# An antibody Fv against a Methanococcus OB-fold protein

The target was the nucleic acid binding OB-fold tRNA/helicase-type protein of Methanococcus maripaludis.

Target sequence: MYNLQKIGEIDQSLIENKIAIIGTVIGLENDENYDKLEIEDASGKIIISKDKSVKLTTGSRILAFGTLKITPKGLIIFSEAIVDISESSPKLLGKFMEKIKNYEI

Starting Fv: VH: EVQLVESGGGLVQPGGSLRLSCAASGFTADIAFMHWVRQAPGKGLEWVAYINLDSGSTSYADSVKGRFTISADTSKNTAYLQMNSLRAEDTAVYYCARFDVNFNNPLNLDNVILSYYWGQGTLVTVSS VL: DIQMTQSPSSLSASVGDRVTITCRASQSIYDMLAWYQQKPGKAPKLLIYSASYLQSGVPSRFSGSRSGTDFTLTISSLQPEDFATYYCQQEFGATKTFGQGTKVEIK

A model of the two together, with the target as the first chain:
Amino acid sequence: MYNLQKIGEIDQSLIENKIAIIGTVIGLENDENYDKLEIEDASGKIIISKDKSVKLTTGSRILAFGTLKITPKGLIIFSEAIVDISESSPKLLGKFMEKIKNYEI
Amino acid sequence: EVQLVESGGGLVQPGGSLRLSCAASGFTADIAFMHWVRQAPGKGLEWVAYINLDSGSTSYADSVKGRFTISADTSKNTAYLQMNSLRAEDTAVYYCARFDVNFNNPLNLDNVILSYYWGQGTLVTVSS
Amino acid sequence: DIQMTQSPSSLSASVGDRVTITCRASQSIYDMLAWYQQKPGKAPKLLIYSASYLQSGVPSRFSGSRSGTDFTLTISSLQPEDFATYYCQQEFGATKTFGQGTKVEIK
Repeated sequence: MYNLQKIGEIDQSLIENKIAIIGTVIGLENDENYDKLEIEDASGKIIISKDKSVKLTTGSRILAFGTLKITPKGLIIFSEAIVDISESSPKLLGKFMEKIKNYEI
Repeated sequence: EVQLVESGGGLVQPGGSLRLSCAASGFTADIAFMHWVRQAPGKGLEWVAYINLDSGSTSYADSVKGRFTISADTSKNTAYLQMNSLRAEDTAVYYCARFDVNFNNPLNLDNVILSYYWGQGTLVTVSS
Repeated sequence: DIQMTQSPSSLSASVGDRVTITCRASQSIYDMLAWYQQKPGKAPKLLIYSASYLQSGVPSRFSGSRSGTDFTLTISSLQPEDFATYYCQQEFGATKTFGQGTKVEIK
């Protein structure tokens, strides 16, 4: 069960919790093990992992579901699903996300 | 210097209850998790539960869910495993383990030291 | 729960041999895997965390690697003190399941 979070509200108290975020890809690093994305919303930035099969570019808008973990490189959301919402209506998605902030996903 | 000491093991009948303790000393960590891991005689390791000492968040293996409760008293630096409705298959050496997180800079979470510690175990025998 | 299938269940090897032990996860766990060594009557000892990070004080002959959901522990030159049982543990899921173990016997 995933809880939608503003990125700036994510801290160490949420380690091991299932999290959902919405944000814009502002950085992408390809790696041998798994790719990393830097995701930004109005409240902050965070690193998420993605599976190599998921194709995203800088500027993509995403809805990501994952688990917050602590690693030697810091706090990372290890994604379990990523939805590219770049072509979704921002108004309708914004209204939808307003409604679900009060519910667990 | 740093120590984890389990206690509270013993012989108990099926359906009975037992409370294990894991006393921690000498630790300093920004975040800490306490785990219980068990090993039945001649068998492999089985993870049982954890508690996040900072948030109180817990998780349990399916085999113990609803019967066992992990808890902690941070003022005593002690974690507990309350075991109820014990079964013969719960017979095992029970280890406590501690996972510590330290940040080099509390304002920069990119540089993290992770440390793992284990106690020596306490035997629980569930037998008629 | 995420299942960890560990192989082989046992092996015999000579001092100096290169030994590999494999774990396969039933789903993606990224790098969230640890390797442990356990000698009879002792608590487990961490060797590798996050798939490939060597724990402080562990000899450099131990290494870990990942390819997708397959994880490998390698002992580059087996020593007499490496007689033990080895376990993998996944740390990605809500439950932190172990593999079944691999007993390494020195010839």

All structures and outcomes here came from computational prediction, and none from an assay.

## Light CDR1 and heavy CDR3

Round 1 made the replacement light p.Met32Arg (numbering ran sequentially along each chain). The methionine had rested against target Lys69 and Phe78. Compared with the starting design, the variant was predicted to bind worse, and it could not be placed reliably on the target. A positive charge beside target Lys69 was probably unwelcome, and the starting design remained the current lead.

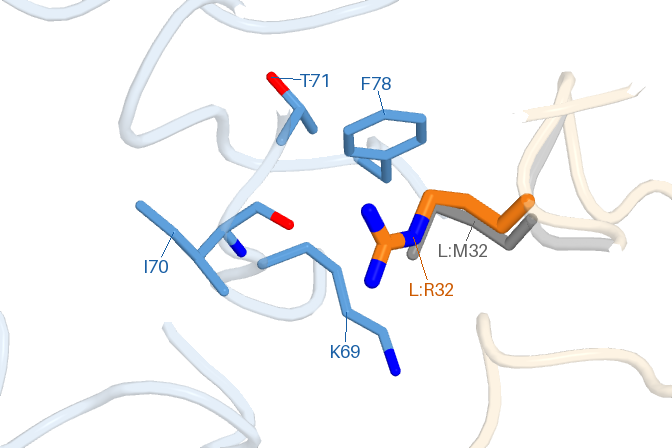
Light p.Met32Arg overlaid on the earlier pose, with the old side chain gray, the new one orange, and target residues including Lys69 and Phe78 blue. The close-ups each come from a single predicted structure, whose polar contacts are dashed; the text follows the consensus of the predictions, so the two can differ.

Round 2 tried heavy p.Leu109Ile, where the leucine had only grazed target Lys73, Gly74 and Leu75. Of the current lead and the variant, neither was predicted to be the better binder. Isoleucine still brushed the latter two, so the branching of this peripheral side chain apparently mattered little. Ties left the current lead in place.

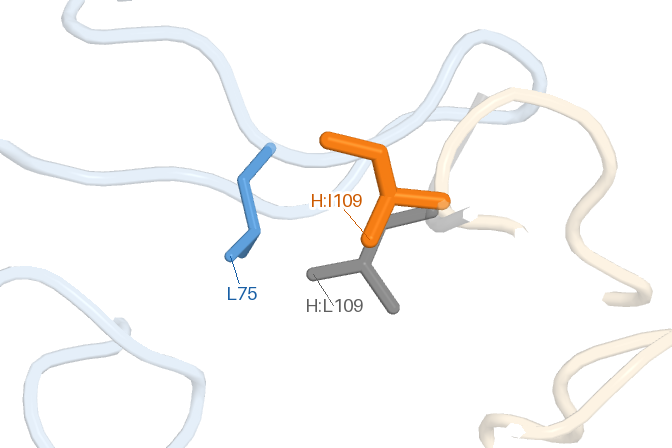
Heavy p.Leu109Ile beside target Leu75.

Round 3 introduced light p.Tyr30Arg. The tyrosine had packed against target Tyr34, Ser49 and Phe78 and hydrogen-bonded to Ser49 and Ser79. Upon this replacement, the complex was expected to form far less readily. No dependable pose emerged, but a flexible, charged arginine probably could not replace a ring that combined packing with a well-placed hydroxyl.

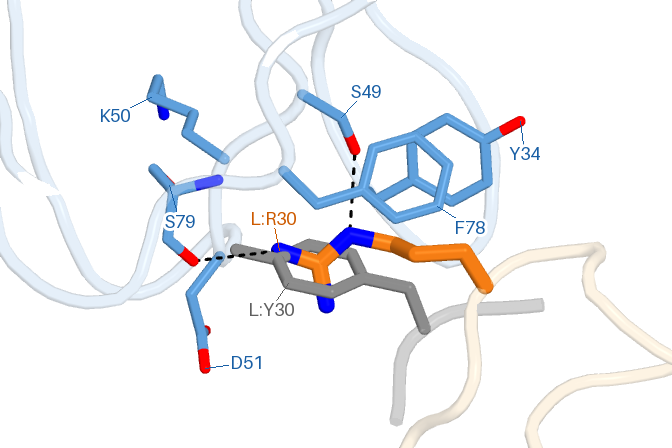
Light p.Tyr30Arg among target Tyr34, Ser49, Phe78 and Ser79.

Round 4 combined heavy p.Phe103Gln/p.Asp110Trp with light p.Gly93Gln. The phenylalanine had contacted target Gln12 and Ile70, while the aspartate had skimmed target Pro72 to Gly74, and the glycine target Glu16 and Lys69. With these applied, predicted binding was maintained. Heavy Trp110 packed against target Gly74 and Leu75 and bonded backbone to backbone with Gly74, but heavy Gln103 disengaged, and light Tyr49 and Tyr53 left target Pro72. Gains and losses may have cancelled.

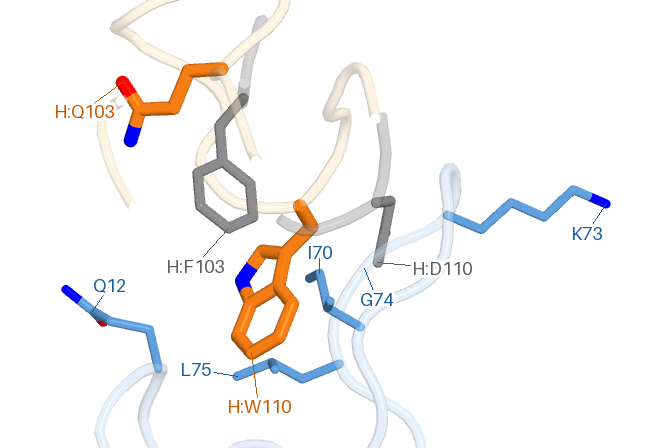
Heavy p.Phe103Gln/p.Asp110Trp with target Gln12, Ile70, Gly74 and Leu75.

## Light CDR3 and the surroundings of target Pro72

Round 5 tested light p.Phe92Tyr. The phenylalanine had lain against target Phe78, with its backbone hydrogen-bonded to target Lys69. Judged against the current lead, the variant's modelled hold was firmer. Tyrosine kept those contacts, packed against target Glu80, and hydrogen-bonded to Glu80 and the backbone of Phe78. The added hydroxyl probably reached polar partners without disturbing the ring's fit. This variant became the current lead.

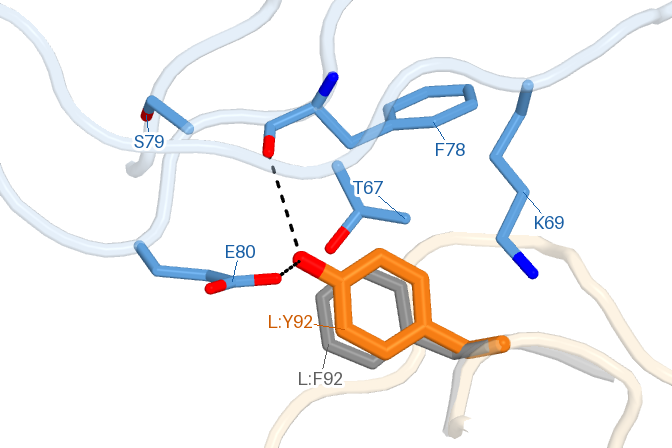
Light p.Phe92Tyr with target Lys69, Phe78 and Glu80.

Round 6 joined heavy p.Ile31Gln/p.Leu114Phe to light p.Gly93Arg. The isoleucine had touched target Gln12, the leucine target Thr71 and Pro72, and the glycine very little. Carrying these, the binder formed a weaker predicted interaction than the current lead. Heavy Phe114 reached target Ile70 as heavy Phe99 lost it, and light Arg93 formed a salt bridge with target Glu80 but approached target Lys18. Crowding or charge repulsion may have outweighed the new contacts.

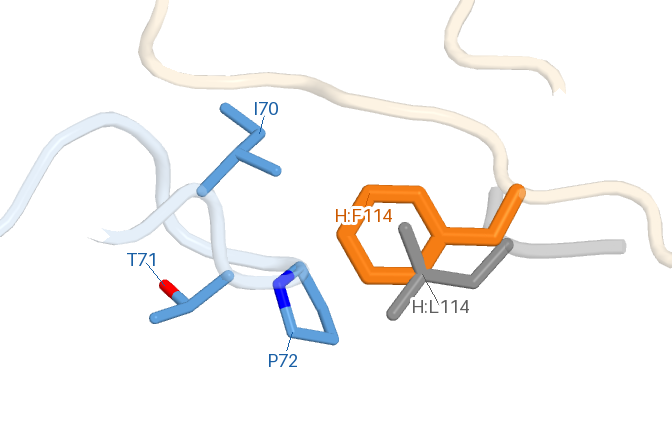
Heavy p.Leu114Phe against target Ile70, Thr71 and Pro72.

Round 7 made heavy p.Val112Leu. The valine had sat against target Ile70 and Pro72, sharing a backbone hydrogen bond with the proline. Set beside the current lead, the variant was predicted to bind equivalently. Leucine shifted its packing to target Gly74 but kept the backbone bond, which perhaps mattered more than the exact side chain.

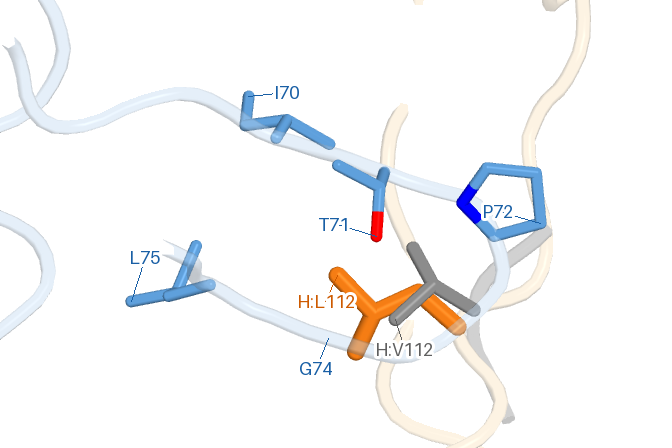
Heavy p.Val112Leu near target Ile70, Pro72 and Gly74.

Round 8 brought together heavy p.Ala32Ser and light p.Met32Glu/p.Tyr92Phe. The alanine had made no lasting contact, the methionine had met target Lys69 and Phe78, and the tyrosine had bonded to target Lys69, Phe78 and Glu80. Of the two designs, the better predicted binder was the current lead. Light Glu32 touched target Phe78 but formed no salt bridge with Lys69, and light Phe92 retained only its backbone hydrogen bond alongside its packing. Either replacement could have contributed.

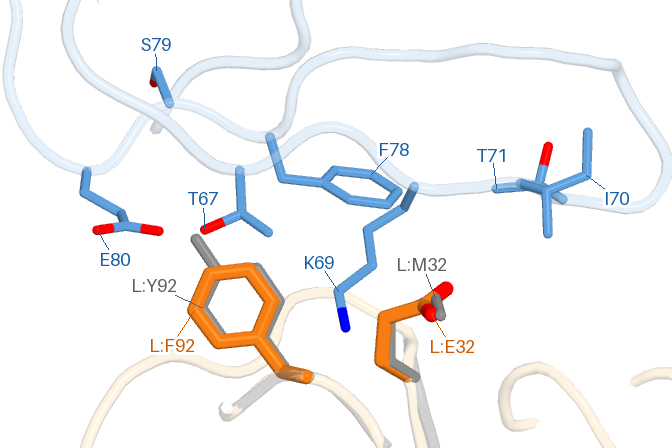
Light p.Met32Glu/p.Tyr92Phe with target Lys69, Phe78 and Glu80.

Round 9 tried light p.Tyr53Trp, at a ring that had leaned on target Pro72. After the replacement, the complex was expected to form as readily as before. Tryptophan met the same proline, suggesting that a larger ring had nothing further to offer.

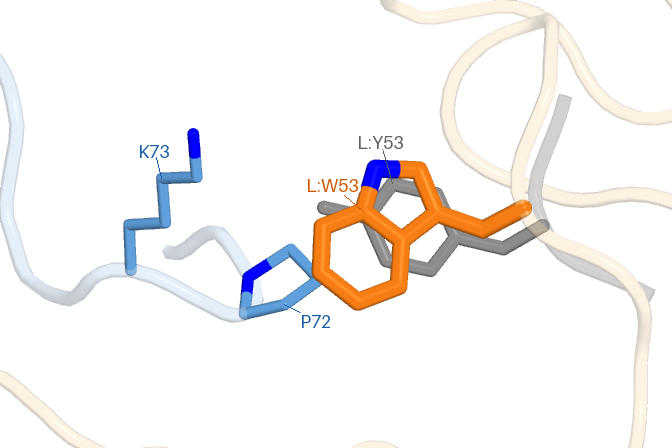
Light p.Tyr53Trp beside target Pro72 and Lys73.

## Target Gln12 to Asn17 and the light-chain loops

Round 10 combined heavy p.Ser55Asp/p.Phe103Tyr with light p.Glu91Ile. The serine had brushed target Ser13, the phenylalanine had contacted target Ile70, and the glutamate's backbone had bonded to target Lys69. With these in place, computed binding was reduced. The backbone bond survived, but heavy Tyr103 moved to target Gln12, and light Tyr92 lost its bond to target Phe78 and its packing against Glu80. That disturbance may have mattered, though it could not be traced to one replacement.

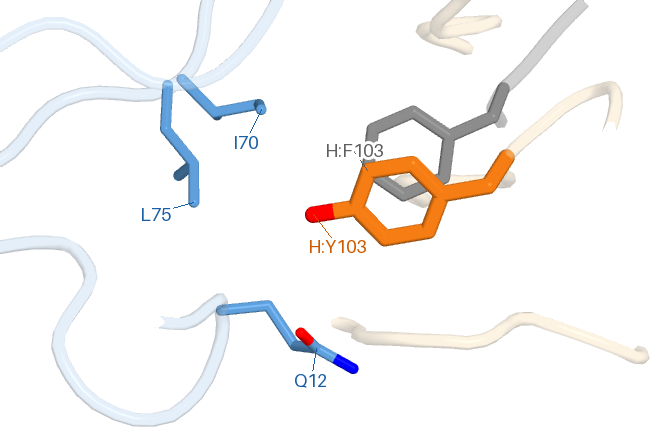
Heavy p.Phe103Tyr with target Gln12, Ile70 and Leu75.

Round 11 introduced light p.Met32Tyr/p.Tyr53Glu/p.Tyr92Asn. Between them, the old residues had covered target Lys69, Pro72, Phe78 and Glu80. Relative to the current lead, the variant's predicted hold was far looser. No trustworthy pose was available to explain this, although altering two neighbours of target Phe78 together was a plausible cause.

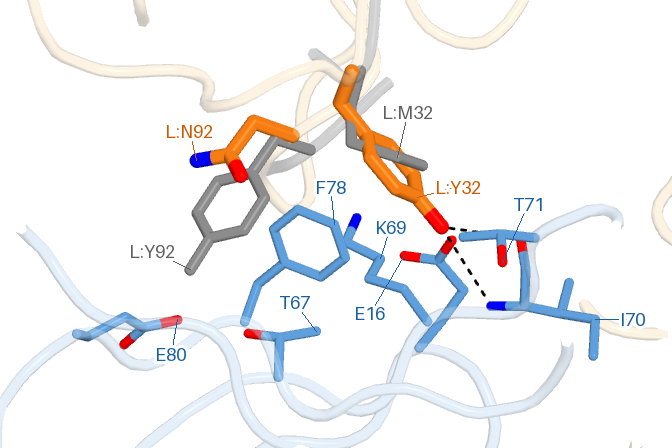
Light p.Met32Tyr/p.Tyr92Asn near target Lys69, Phe78 and Glu80.

Round 12 tested heavy p.Ile31Val/p.Ser57Gln/p.Asp110Glu. The isoleucine had touched target Gln12, while the serine had scarcely reached target Asn17, and the aspartate target Pro72 to Gly74. Carrying these, the binder formed a stronger predicted interaction than the current lead. Heavy Val31 added packing against target Ile15, heavy Gln57 hydrogen-bonded to target Asn17 and the backbone of Glu16, and heavy Glu110 stayed peripheral. Glutamine's longer reach offered a possible explanation, but no variant isolated it. All three replacements passed into the current lead.

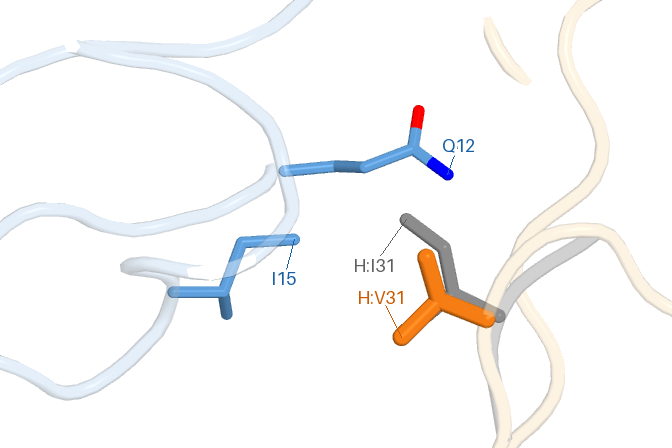
Heavy p.Ile31Val with target Gln12 and Ile15.

Round 13 paired heavy p.Glu110Gln with light p.Tyr53Asn/p.Tyr92Phe. The glutamate had skimmed target Lys73 and Gly74, light Tyr53 had covered target Pro72, and light Tyr92 had bonded to target Lys69, Phe78 and Glu80. In the computed comparison with the current lead, binding was judged worse. Light Asn53, Tyr49 and Ser50 all fell away from target Pro72, and light Phe92 lacked the hydroxyl's bonds. Both losses may have counted.

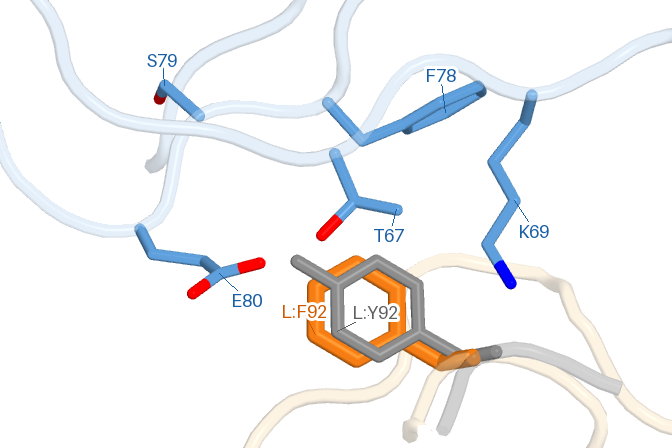
Light p.Tyr92Phe with target Lys69, Phe78 and Glu80.

Round 14 made heavy p.Asn52Tyr, where the asparagine had just reached target Ile15. Neither the variant nor the current lead emerged as the better predicted binder. The tyrosine bonded to the backbone of target Gln12 and packed against Ile15, which heavy Val31 gave up. One contact seemingly replaced another, and the change was not kept.

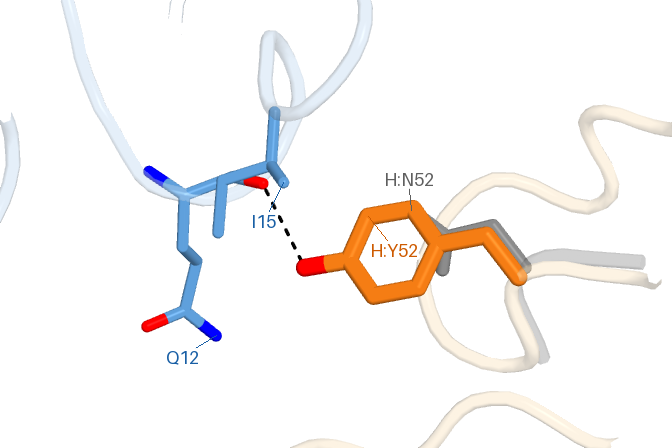
Heavy p.Asn52Tyr beside target Gln12 and Ile15.

## The light chain at target Glu16, Lys69 and Pro72

Round 15 combined heavy p.Val31Phe with light p.Tyr92Phe/p.Lys96Arg. The valine had contacted target Gln12 and Ile15, the tyrosine had engaged target Lys69, Phe78 and Glu80, and the lysine had formed a salt bridge with target Glu16 near Lys69. Upon these replacements, the complex was predicted to form far less readily. Heavy Phe31 and light Arg96 kept their predecessors' partners, while light Phe92 lost target Glu80 and the bond to Phe78. The contacts did not fully explain so large a drop.

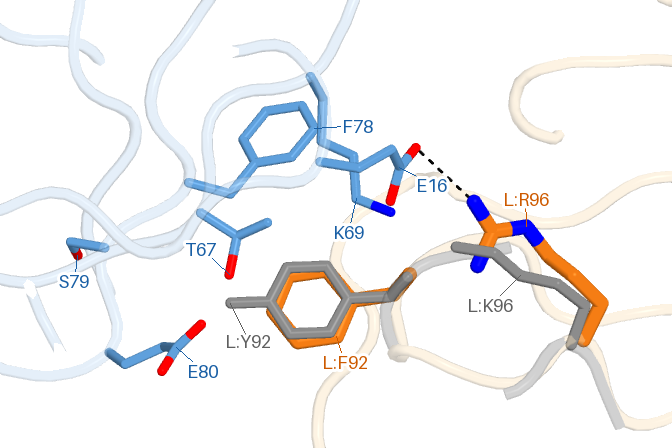
Light p.Tyr92Phe/p.Lys96Arg with target Glu16, Lys69, Phe78 and Glu80.

Round 16 applied light p.Lys96Arg alone, changing only the salt-bridge partner of target Glu16. With it, predicted binding was reduced. Arginine kept the bridge and stayed near target Lys69, but light Tyr92 lost its packing against target Glu80, and light Arg66 its bond to target Asn33. The bulkier group perhaps shifted the light chain, so preserving charge was not enough.

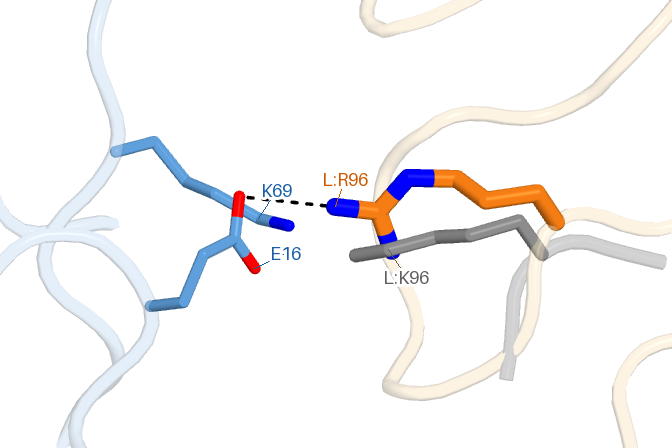
Light p.Lys96Arg with target Glu16 and Lys69.

Round 17 repeated light p.Met32Arg on the current lead, whose methionine still lay against target Lys69 and Phe78. The variant's modelled hold was far looser. Again no reliable placement emerged, consistent with a site that disfavoured positive charge beside the target's lysine.

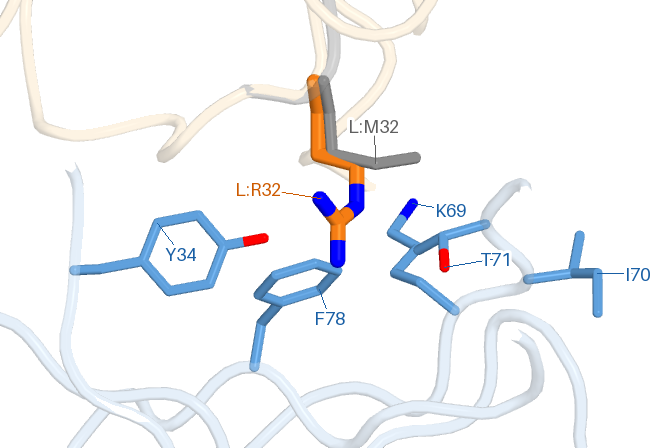
Light p.Met32Arg overlaid on the earlier pose, with target Tyr34, Lys69 and Phe78.

Round 18 introduced light p.Tyr49Val/p.Tyr53Arg/p.Lys96Leu. Both tyrosines had rested on target Pro72, and the lysine had paired with target Glu16. Bearing these, the binder formed a weaker predicted interaction than the current lead. Light Arg53 still met the proline, but light Val49 and Leu96 made no persistent contact. Lost ring packing and the missing salt bridge were both plausible causes.

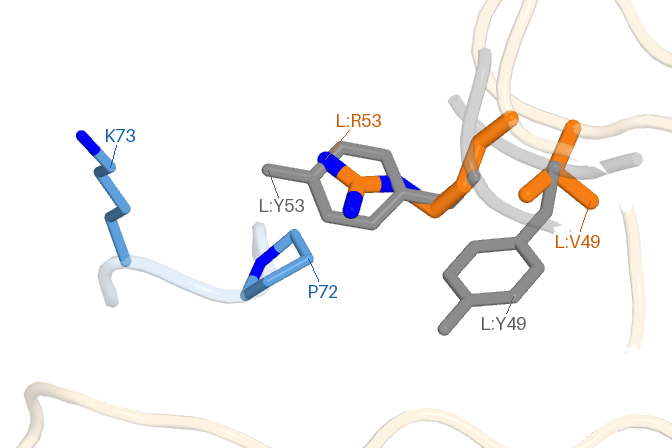
Light p.Tyr49Val/p.Tyr53Arg near target Pro72 and Lys73.

## The whole interface

The best design came from round 12 and carried light p.Phe92Tyr with heavy p.Ile31Val/p.Ser57Gln/p.Asp110Glu. It was predicted to bind far better than the start, with moderate confidence in the modelled interface.

Final Fv: VH: EVQLVESGGGLVQPGGSLRLSCAASGFTADVAFMHWVRQAPGKGLEWVAYINLDSGQTSYADSVKGRFTISADTSKNTAYLQMNSLRAEDTAVYYCARFDVNFNNPLNLENVILSYYWGQGTLVTVSS VL: DIQMTQSPSSLSASVGDRVTITCRASQSIYDMLAWYQQKPGKAPKLLIYSASYLQSGVPSRFSGSRSGTDFTLTISSLQPEDFATYYCQQEYGATKTFGQGTKVEIK

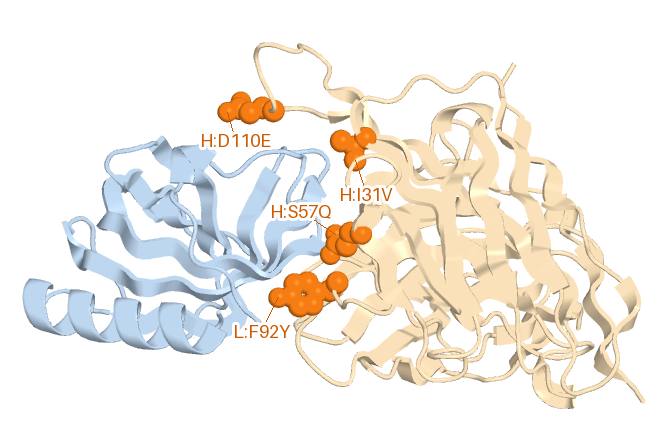
The final complex, with the target pale blue, the binder pale orange, and side chains differing from the start as orange spheres.

The predictions favoured a light chain built around target Phe78: tyrosine at light 30, uncharged methionine at light 32, and tyrosine at light 92, whose hydroxyl gave the only gain traced to a single replacement. At light 96 they preferred lysine for the salt bridge with target Glu16. On the heavy chain they favoured Val31, Gln57 and Glu110 as a set, which added packing and hydrogen bonds along target Ile15 to Asn17.

Hydrophobic heavy CDR3 residues and light Tyr49 and Tyr53 covered target Ile70 to Pro72. Similar side chains were tolerated at heavy 109, heavy 112 and light 53, but brought no predicted gain. The predictions argued against arginine at light 30, 32 or 96, and every combination that removed light Tyr92 fared worse. New contacts also tended to offer little when existing ones were lost in exchange.